# Changing a minibinder against quinol monooxygenase YgiN

The target is quinol monooxygenase YgiN from Rhizobium.

Target sequence: MLIAIVDFIVAPESRDAVVARLLQDSKAIRAMEGNLAFSPYVDPVDEKAVRVWHEWRDVEHFRAYTASEIFKQLGLVLRPLMKAPPVSRRMMSEVLETVA

Starting binder: SSELIEYIDELKEAVKENDKLEIEILLKKIRKAIKNEVSPDKKERAEDLMDEITWYFVVGGIESKVNKNEILKLIDELKKAVQ

The predicted pose of the binder on its target:
Amino acid sequence: MLIAIVDFIVAPESRDAVVARLLQDSKAIRAMEGNLAFSPYVDPVDEKAVRVWHEWRDVEHFRAYTASEIFKQLGLVLRPLMKAPPVSRRMMSEVLETVA
Amino acid sequence: SSELIEYIDELKEAVKENDKLEIEILLKKIRKAIKNEVSPDKKERAEDLMDEITWYFVVGGIESKVNKNEILKLIDELKKAVQ
């Protein structure tokens, strides 16, 4: 599976709105074929920091997402609020085990 | 033509060639050149285009044919916007 981690910074006063928009879009993104996870996170110390964790069955499902209208619209909302260019890391991975 | 136009042309070629390191370098140079060389009335549009190119490059990835084509279109718009 593919894991993508997007890190970016926003003004502290914008962070709640950014997280709210990501949560709103997460429903539609999780419904896309091949999505395994999509979640926003915040840094408990750095009030500017936002992270998006998302997982896809394979690279092709990830590319279908990045070619989608929802990806474009998310970019239109988020990029004006970013204080610097985002950073994205993408990894091919497999779950070794899940322990509960 | 200015240094900015040369960088934009180089960016287009680097995207066609999937030269990710060169793309990263050129994006930084172009942002600096926009800040220093572009008139105030054109600067906001040029910076918006740079942010959109960055979104598709960084978050989307240029291995996607759709994203690469979008980036190439945005680079052409950027070249027009700064002239």
């Amino acid at each position: 599976m593919l894991i993508a981690i997007v890190d970016f910074i926003v003004a502290p006063e914008s962070r709640d709105a950014v997280v709210a928009r990501l949560l709103q879009d997460s429903k539609a993104i999780r419904a896309m074929e091949g999505n395994l996870a999509f979640s926003p996170y915040v840094d408990p110390v750095d009030e500017k920091a936002v992270r998006v964790w998302h997982e896809w069955r394979d690279v092709e499902h990830f590319r279908a997402y990045t070619a989608s209208e929802i990806f474009k619209q998310l970019g239109l909302v988020l990029r004006p609020l970013m204080k610097a260019p985002p950073v994205s890391r993408r990894m091919m991975s497999e779950v070794l085990e899940t322990v509960a | 033509s200015s240094e900015l136009i040369e960088y934009i042309d180089e960016l287009k070629e680097a995207v066609k060639e999937n030269d990710k390191l060169e793309i990263e370098i050129l994006l930084k140079k172009i942002r600096k050149a926009i800040k220093n060389e572009v008139s105030p009335d054109k600067k906001e549009r040029a910076e918006d285009l740079m942010d959109e190119i960055t979104w598709y490059f960084v978050v989307g990835g240029i291995e996607s044919k759709v994203n690469k084509n979008e980036i190439l279109k945005l680079i052409d718009e950027l070249k027009k916007a700064v002239q």

Every structure and binding outcome here is a computed prediction, with no experimental measurement behind it.

## Round 1: p.Asp51Tyr + p.Val58Thr

Predicted binding with p.Asp51Tyr + p.Val58Thr worsens sharply. In the binder's third helix, Asp51 rests against target Arg79, while Val58 lies along target Pro86, Val87 and Ser88. The variant has no reliable bound position. Losing a negative charge beside arginine could matter, as could making position 58 more polar. The starting binder remains the parent sequence, the best design so far and the basis for the next round.

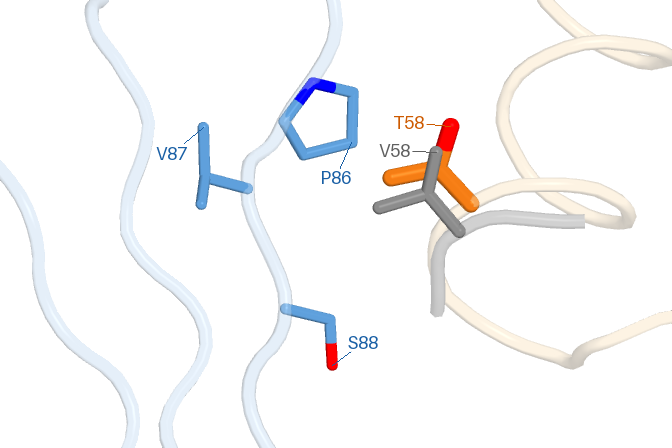
The p.Val58Thr change, with the old side chain in gray, the new one in orange, and target Pro86, Val87 and Ser88 in blue. Throughout, dashed lines are the polar contacts of just the one model drawn; a bond that most other predictions lack is treated as absent in the text.

## Round 2: p.Asp51Leu + p.Gly60Leu

Relative to the parent sequence, p.Asp51Leu + p.Gly60Leu is likely very detrimental to binding. Binder Gly60, also in helix 3, only grazes target Phe62, Thr66 and Phe71. Leucine may not fit there, but the binder also loses its acid beside target Arg79, and no convincing complex emerges to distinguish these explanations.

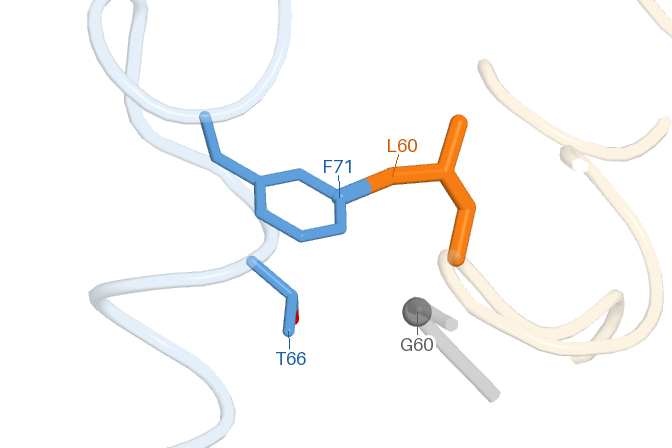
The p.Gly60Leu change beside target Thr66 and Phe71.

## Round 3: p.Val59Trp

The p.Val59Trp variant is predicted to bind far more weakly than the parent sequence. Binder Val59 nestles among target Val6, Phe71 and Pro86 and makes a backbone hydrogen bond to target Arg90. With tryptophan, the binder cannot be placed reliably, suggesting that the double ring is too large for this hydrophobic spot.

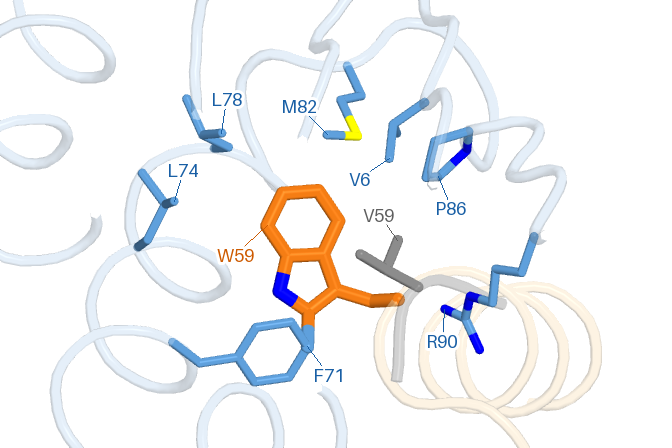
The p.Val59Trp change among target residues including Val6, Phe71 and Pro86.

## Round 4: p.Val59Tyr

What p.Val59Tyr does to predicted binding is reduce it greatly. Valine's fit against target Val6, Phe71 and Pro86 gives way to an uncertain arrangement. Tyrosine is smaller than tryptophan but probably still too bulky, and it brings a hydroxyl into nonpolar surroundings.

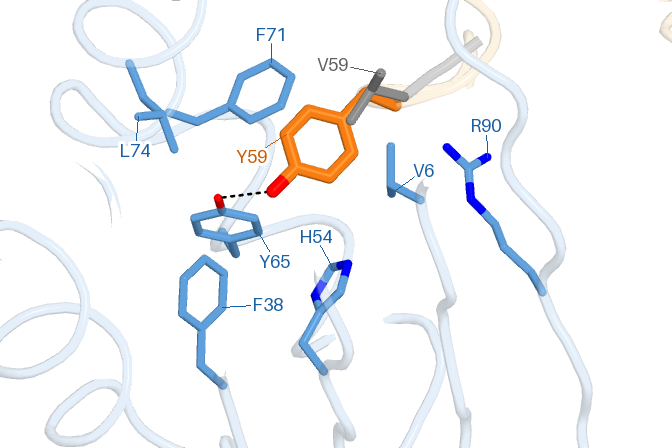
The p.Val59Tyr change with target residues including Val6, Phe38, His54 and Phe71.

## Round 5: p.Ser64Gly

For p.Ser64Gly, the computed verdict is strongly detrimental. Ser64 sits in a binder loop against target Arg63, and the variant has no clear docking position. Glycine removes the side chain and frees the backbone, though the contacts do not explain why that costs this particular parent sequence so much.

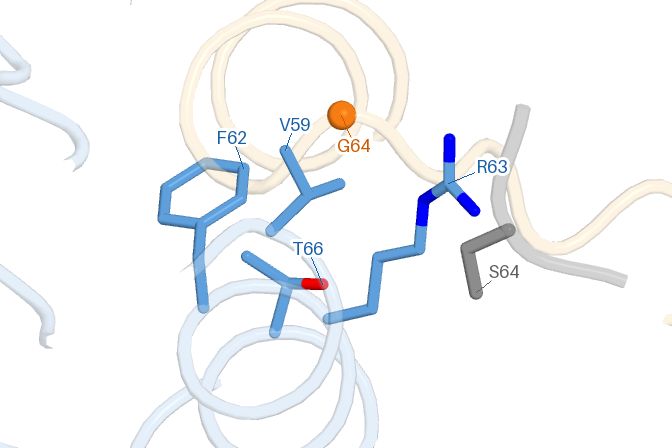
The p.Ser64Gly variant laid onto the parent's pose, near target Val59, Phe62, Arg63 and Thr66.

## Round 6: p.Val59Tyr + p.Glu63Asp

If p.Val59Tyr + p.Glu63Asp is made, the binder is expected to bind much worse. Binder Glu63, in the loop, only brushes target Arg63, and aspartate keeps its charge on a shorter arm. No dependable complex results, as with Tyr59 alone, so shortening the acid does not appear to rescue the tyrosine.

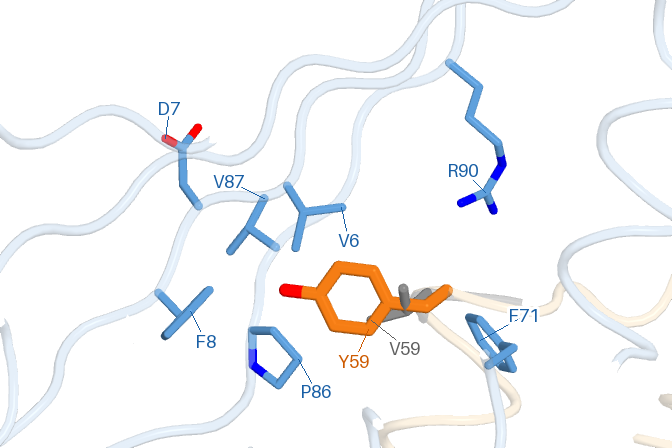
The p.Val59Tyr change laid onto the parent's pose, near target Val6, Phe71, Pro86 and Arg90.

## Round 7: p.Lys65Ala + p.Ile75Val

Modelled binding with p.Lys65Ala + p.Ile75Val improves. Both positions lie in the binder's fourth helix, and neither holds a steady target contact before or after. Elsewhere, binder Trp55 gains contact with target Arg79. The effect may be indirect, perhaps a small adjustment in how the helices settle, and neither change can be credited alone. Both enter the parent sequence.

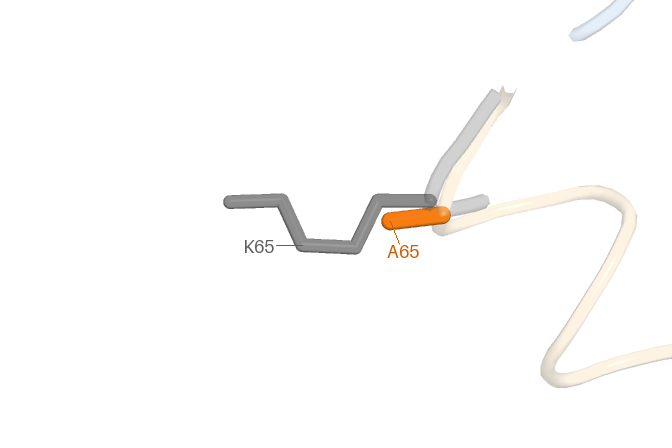
The p.Lys65Ala change, with no target residue close enough to draw.

## Round 8: p.Thr54Tyr + p.Trp55Met

The pair p.Thr54Tyr + p.Trp55Met is likely very harmful to binding relative to the new parent sequence. In helix 3, binder Thr54 touches target Pro85, while binder Trp55 spreads across target Phe71, Leu74, Gly75, Leu78, Arg79 and Met82. The variant's placement is unresolved. Slender methionine probably cannot cover the same surface, although tyrosine could also crowd position 54.

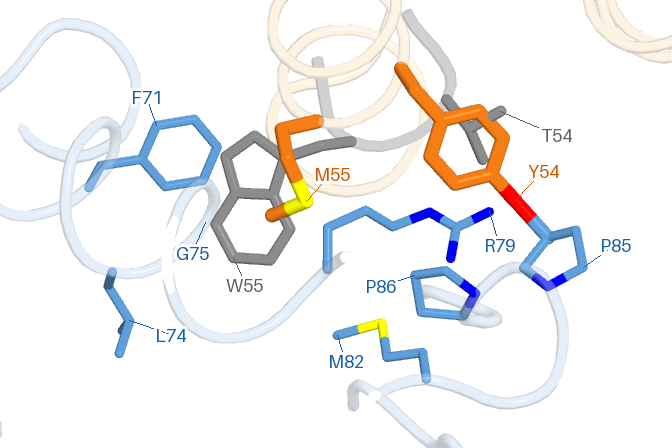
The p.Thr54Tyr + p.Trp55Met changes with target residues including Phe71, Arg79, Met82 and Pro85.

## Round 9: p.Asp51Asn + p.Val59Phe

Set against the parent sequence, p.Asp51Asn + p.Val59Phe is predicted to bind far more weakly. Binder Asp51 only skims target Arg79 at this stage, whereas binder Val59 still sits against target Val6, Phe71 and Pro86. Another aromatic at 59 leaves no trustworthy complex, which fits a size limit, though the lost charge at 51 may contribute.

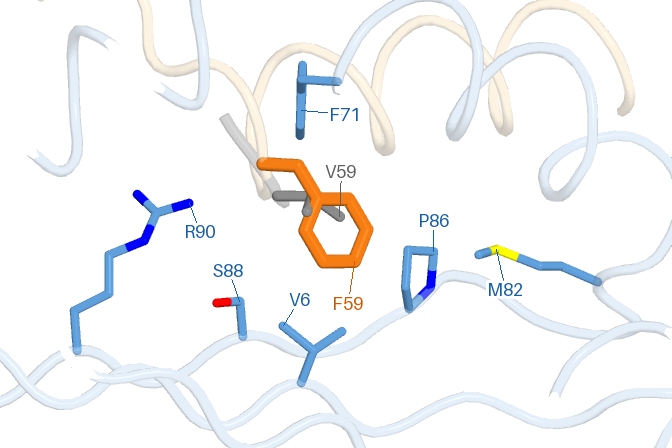
The p.Val59Phe change near target Val6, Phe71, Met82 and Pro86.

## Round 10: p.Val58Tyr + p.Ile71Val

The effect of p.Val58Tyr + p.Ile71Val on predicted binding is to improve it. Binder Val58 lies against target Pro86, Val87 and Ser88, whereas Tyr58 covers Pro85 and Pro86. It keeps the backbone hydrogen bond to target Arg90 and adds one to Ser88. Aromatic rings often stack well on proline, which may help here. Binder position 71, in helix 4, makes no lasting target contact either way.

Nearby, binder Glu52 trades its salt bridge with target Arg79 for contact with target Leu76. That arginine now forms a hydrogen bond with binder Thr54 and sits near the like charge of binder Arg31. Both changes are carried forward.

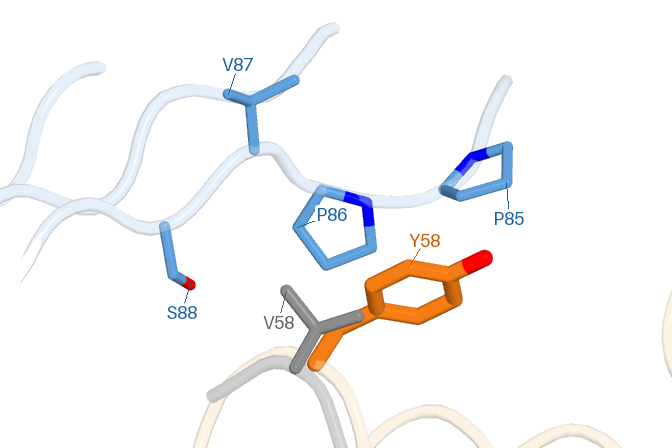
The p.Val58Tyr change alongside target Pro85, Pro86, Val87 and Ser88.

## Round 11: p.Val66Leu

The prediction for p.Val66Leu comes back detrimental. Val66, in the binder's fourth helix, rests on target Ala67, which leucine hardly reaches despite being longer. Valine branches close to the backbone, and that shape may meet the small alanine more snugly.

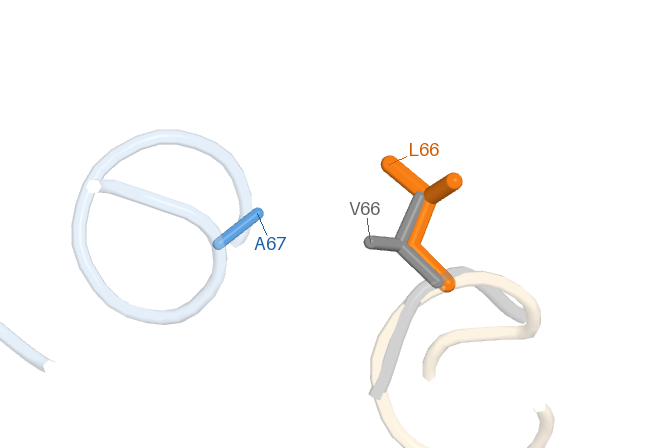
The p.Val66Leu change next to target Ala67.

## Round 12: p.Tyr58Val

With p.Tyr58Val, the binder is expected to bind worse. Valine regains its packing against target Val87 and Ser88 but gives up target Pro85 and the backbone hydrogen bond to Ser88. The contacts around target Arg79 also revert, restoring its salt bridge with binder Glu52. Because binder Val71 stays in place, this reversal isolates a benefit from Tyr58, which the parent sequence keeps.

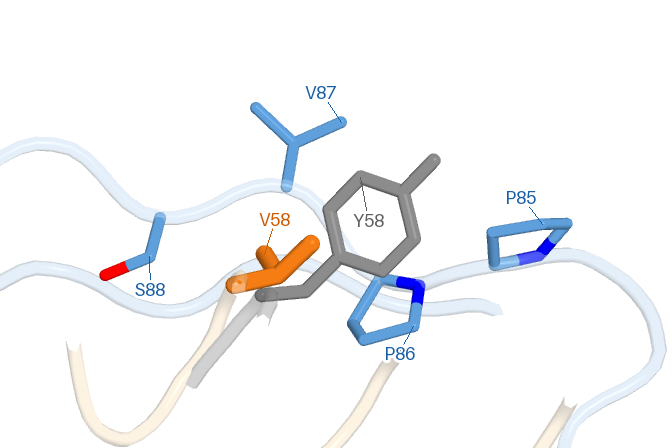
The p.Tyr58Val change beside target Pro85, Pro86, Val87 and Ser88.

## Round 13: p.Trp55Tyr

Computed binding with p.Trp55Tyr worsens greatly. Binder Tyr55 keeps the hydrogen bond to the backbone of target Phe71 and adds one to that of Gly75, but loses target Leu74, Leu78 and Met82. Binder Asp48 and Glu52 gain salt bridges to target Arg79, while binder Thr54 loses its hydrogen bond there. The new polar contacts apparently cannot replace tryptophan's broad hydrophobic coverage.

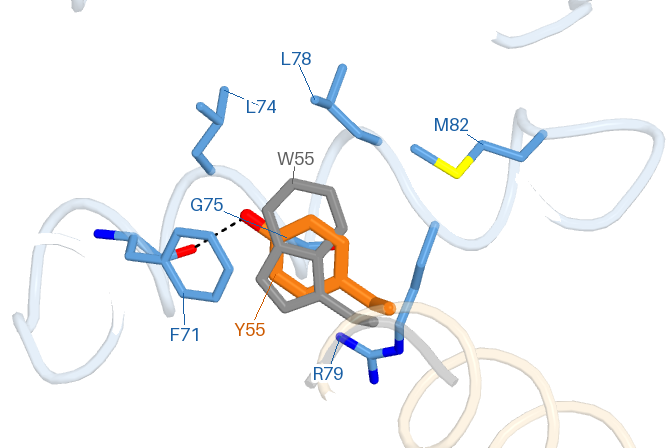
The p.Trp55Tyr change against target Phe71, Leu74, Gly75, Leu78, Arg79 and Met82.

## Round 14: p.Gly60Pro + p.Glu63Val

Compared with the parent sequence, p.Gly60Pro + p.Glu63Val is likely severely detrimental to binding. Binder Gly60 lightly touches target Phe62, Thr66 and Phe71, and binder Glu63 brushes target Arg63 and Arg90. The variant finds no definite binding position. Proline may distort helix 3, and valine removes a negative charge near those arginines, so either could be responsible.

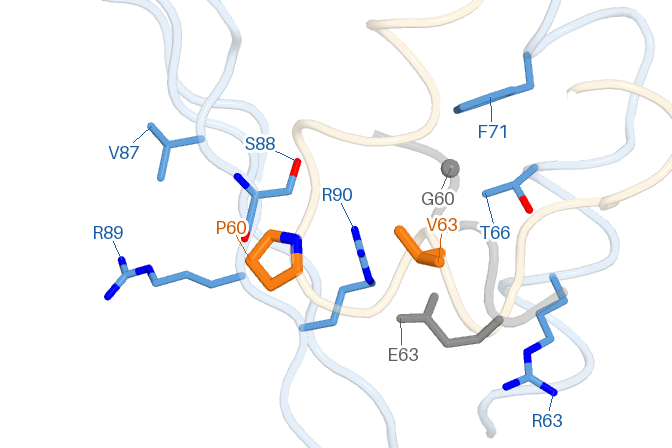
The p.Gly60Pro + p.Glu63Val variant laid onto the parent's pose, near target Arg63, Thr66, Phe71 and Arg90.

## Round 15: p.Ser64Gly

The p.Ser64Gly variant is predicted to bind more tightly than the current parent sequence. Serine in the binder loop leans on target Arg63 and glycine only grazes it, so the contacts do not explain the gain. The same change fares very badly in round 5, before the changes at binder positions 58, 65, 71 and 75. Perhaps a freer loop helps only in this newer setting. Gly64 joins the parent sequence.

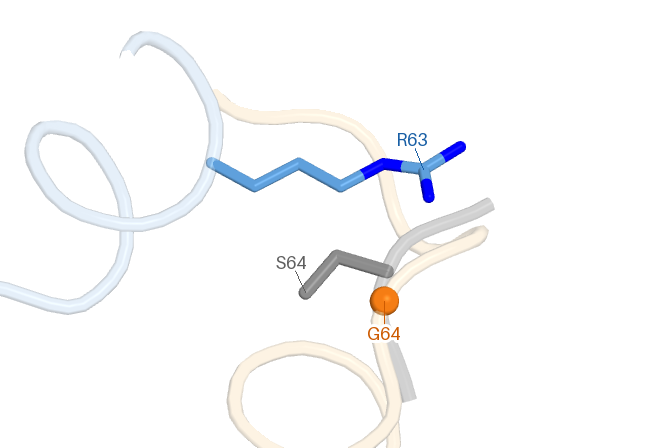
The p.Ser64Gly change beside target Arg63.

## Round 16: p.Gly60Tyr + p.Asn67His

What p.Gly60Tyr + p.Asn67His does to modelled binding is cut it steeply. Binder Asn67, in helix 4, forms a hydrogen bond with target Thr66, which binder Gly60 also approaches. The variant cannot be docked with confidence. Tyrosine may crowd this corner, histidine may miss the hydrogen bond, or both.

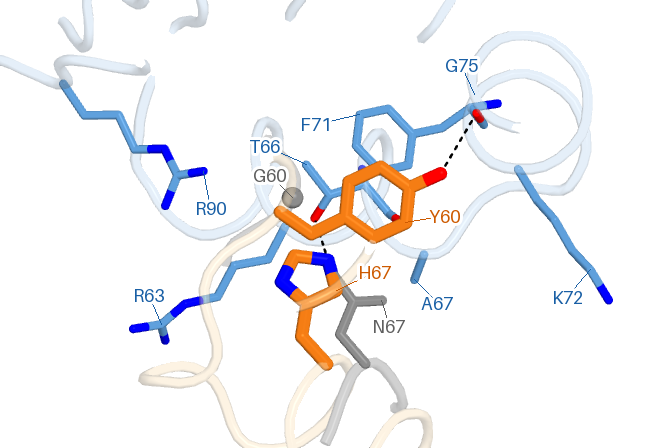
The p.Gly60Tyr + p.Asn67His changes with target residues including Arg63, Thr66, Ala67 and Phe71.

## Round 17: p.Trp55Lys + p.Tyr58Val

On p.Trp55Lys + p.Tyr58Val, the predicted verdict is heavily detrimental. Lysine puts a flexible, charged chain where binder Trp55 covers target Phe71, Leu74 and Met82, and valine removes the ring from target Pro85 and Pro86. No credible complex remains. Since Val58 alone still docks in round 12, lysine is the likelier main cause.

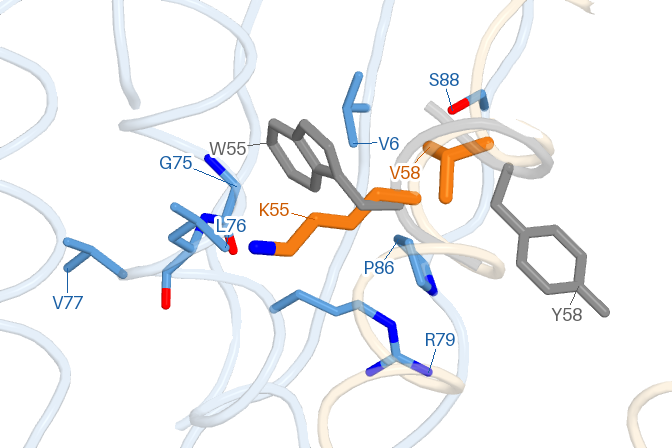
The p.Trp55Lys + p.Tyr58Val variant laid onto the parent's pose, near target Gly75, Arg79, Pro86 and Ser88.

## Round 18: p.Tyr58Val + p.Val66Ala

If p.Tyr58Val + p.Val66Ala is made, binding is expected to be much worse. Binder position 58 again loses target Pro85 and the backbone hydrogen bond to Ser88, although it touches target Val87 and bonds to Arg90. Binder Ala66 scarcely meets target Ala67. The drop exceeds that in round 12, suggesting that the losses add up, though the parent sequence also differs.

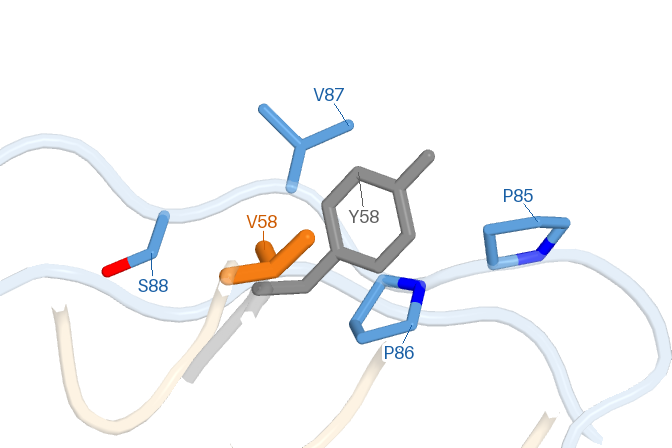
The p.Tyr58Val change with target Pro85, Pro86, Val87 and Ser88.

## The resulting design

The best design comes from round 15 and carries p.Val58Tyr + p.Ser64Gly + p.Lys65Ala + p.Ile71Val + p.Ile75Val. It is predicted to bind far better than the starting binder, with a confidently modelled interface.

Final sequence: SSELIEYIDELKEAVKENDKLEIEILLKKIRKAIKNEVSPDKKERAEDLMDEITWYFYVGGIEGAVNKNEVLKLVDELKKAVQ

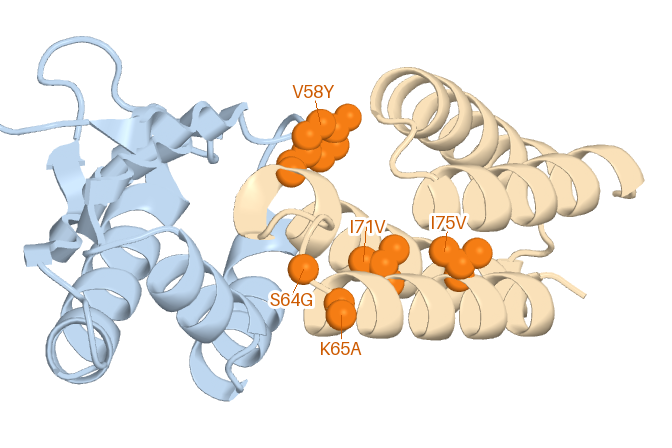
The whole final complex, with the target in pale blue, the binder in pale orange, and side chains that differ from the start as orange spheres.

## What this target wants from a binder

The predictions favor a hydrophobic face on binder helix 3, with side chains matched in size to each site. Position 55 suits tryptophan, which spans target Phe71, Leu74 and Met82 and bonds to the backbone of Phe71. Position 58 suits tyrosine over valine, laying a ring against target Pro85 and Pro86. Next door, position 59 suits compact valine against target Val6, Phe71 and Pro86.

Around that core, the favored binder keeps Val66 on target Ala67, Asn67 bonded to target Thr66, Tyr56 on target Phe71, and Asp51 and Thr54 at target Arg79. Of these, only Val66 is tested on its own. Changes away from the interface can help too, while the value of binder Gly64 depends on the surrounding sequence.

The predictions argue against aromatics at binder position 59, leucine at 66, and giving up Trp55's hydrophobic reach for extra polar contacts. Replacing binder Gly60 also looks risky, although that evidence comes only from paired changes.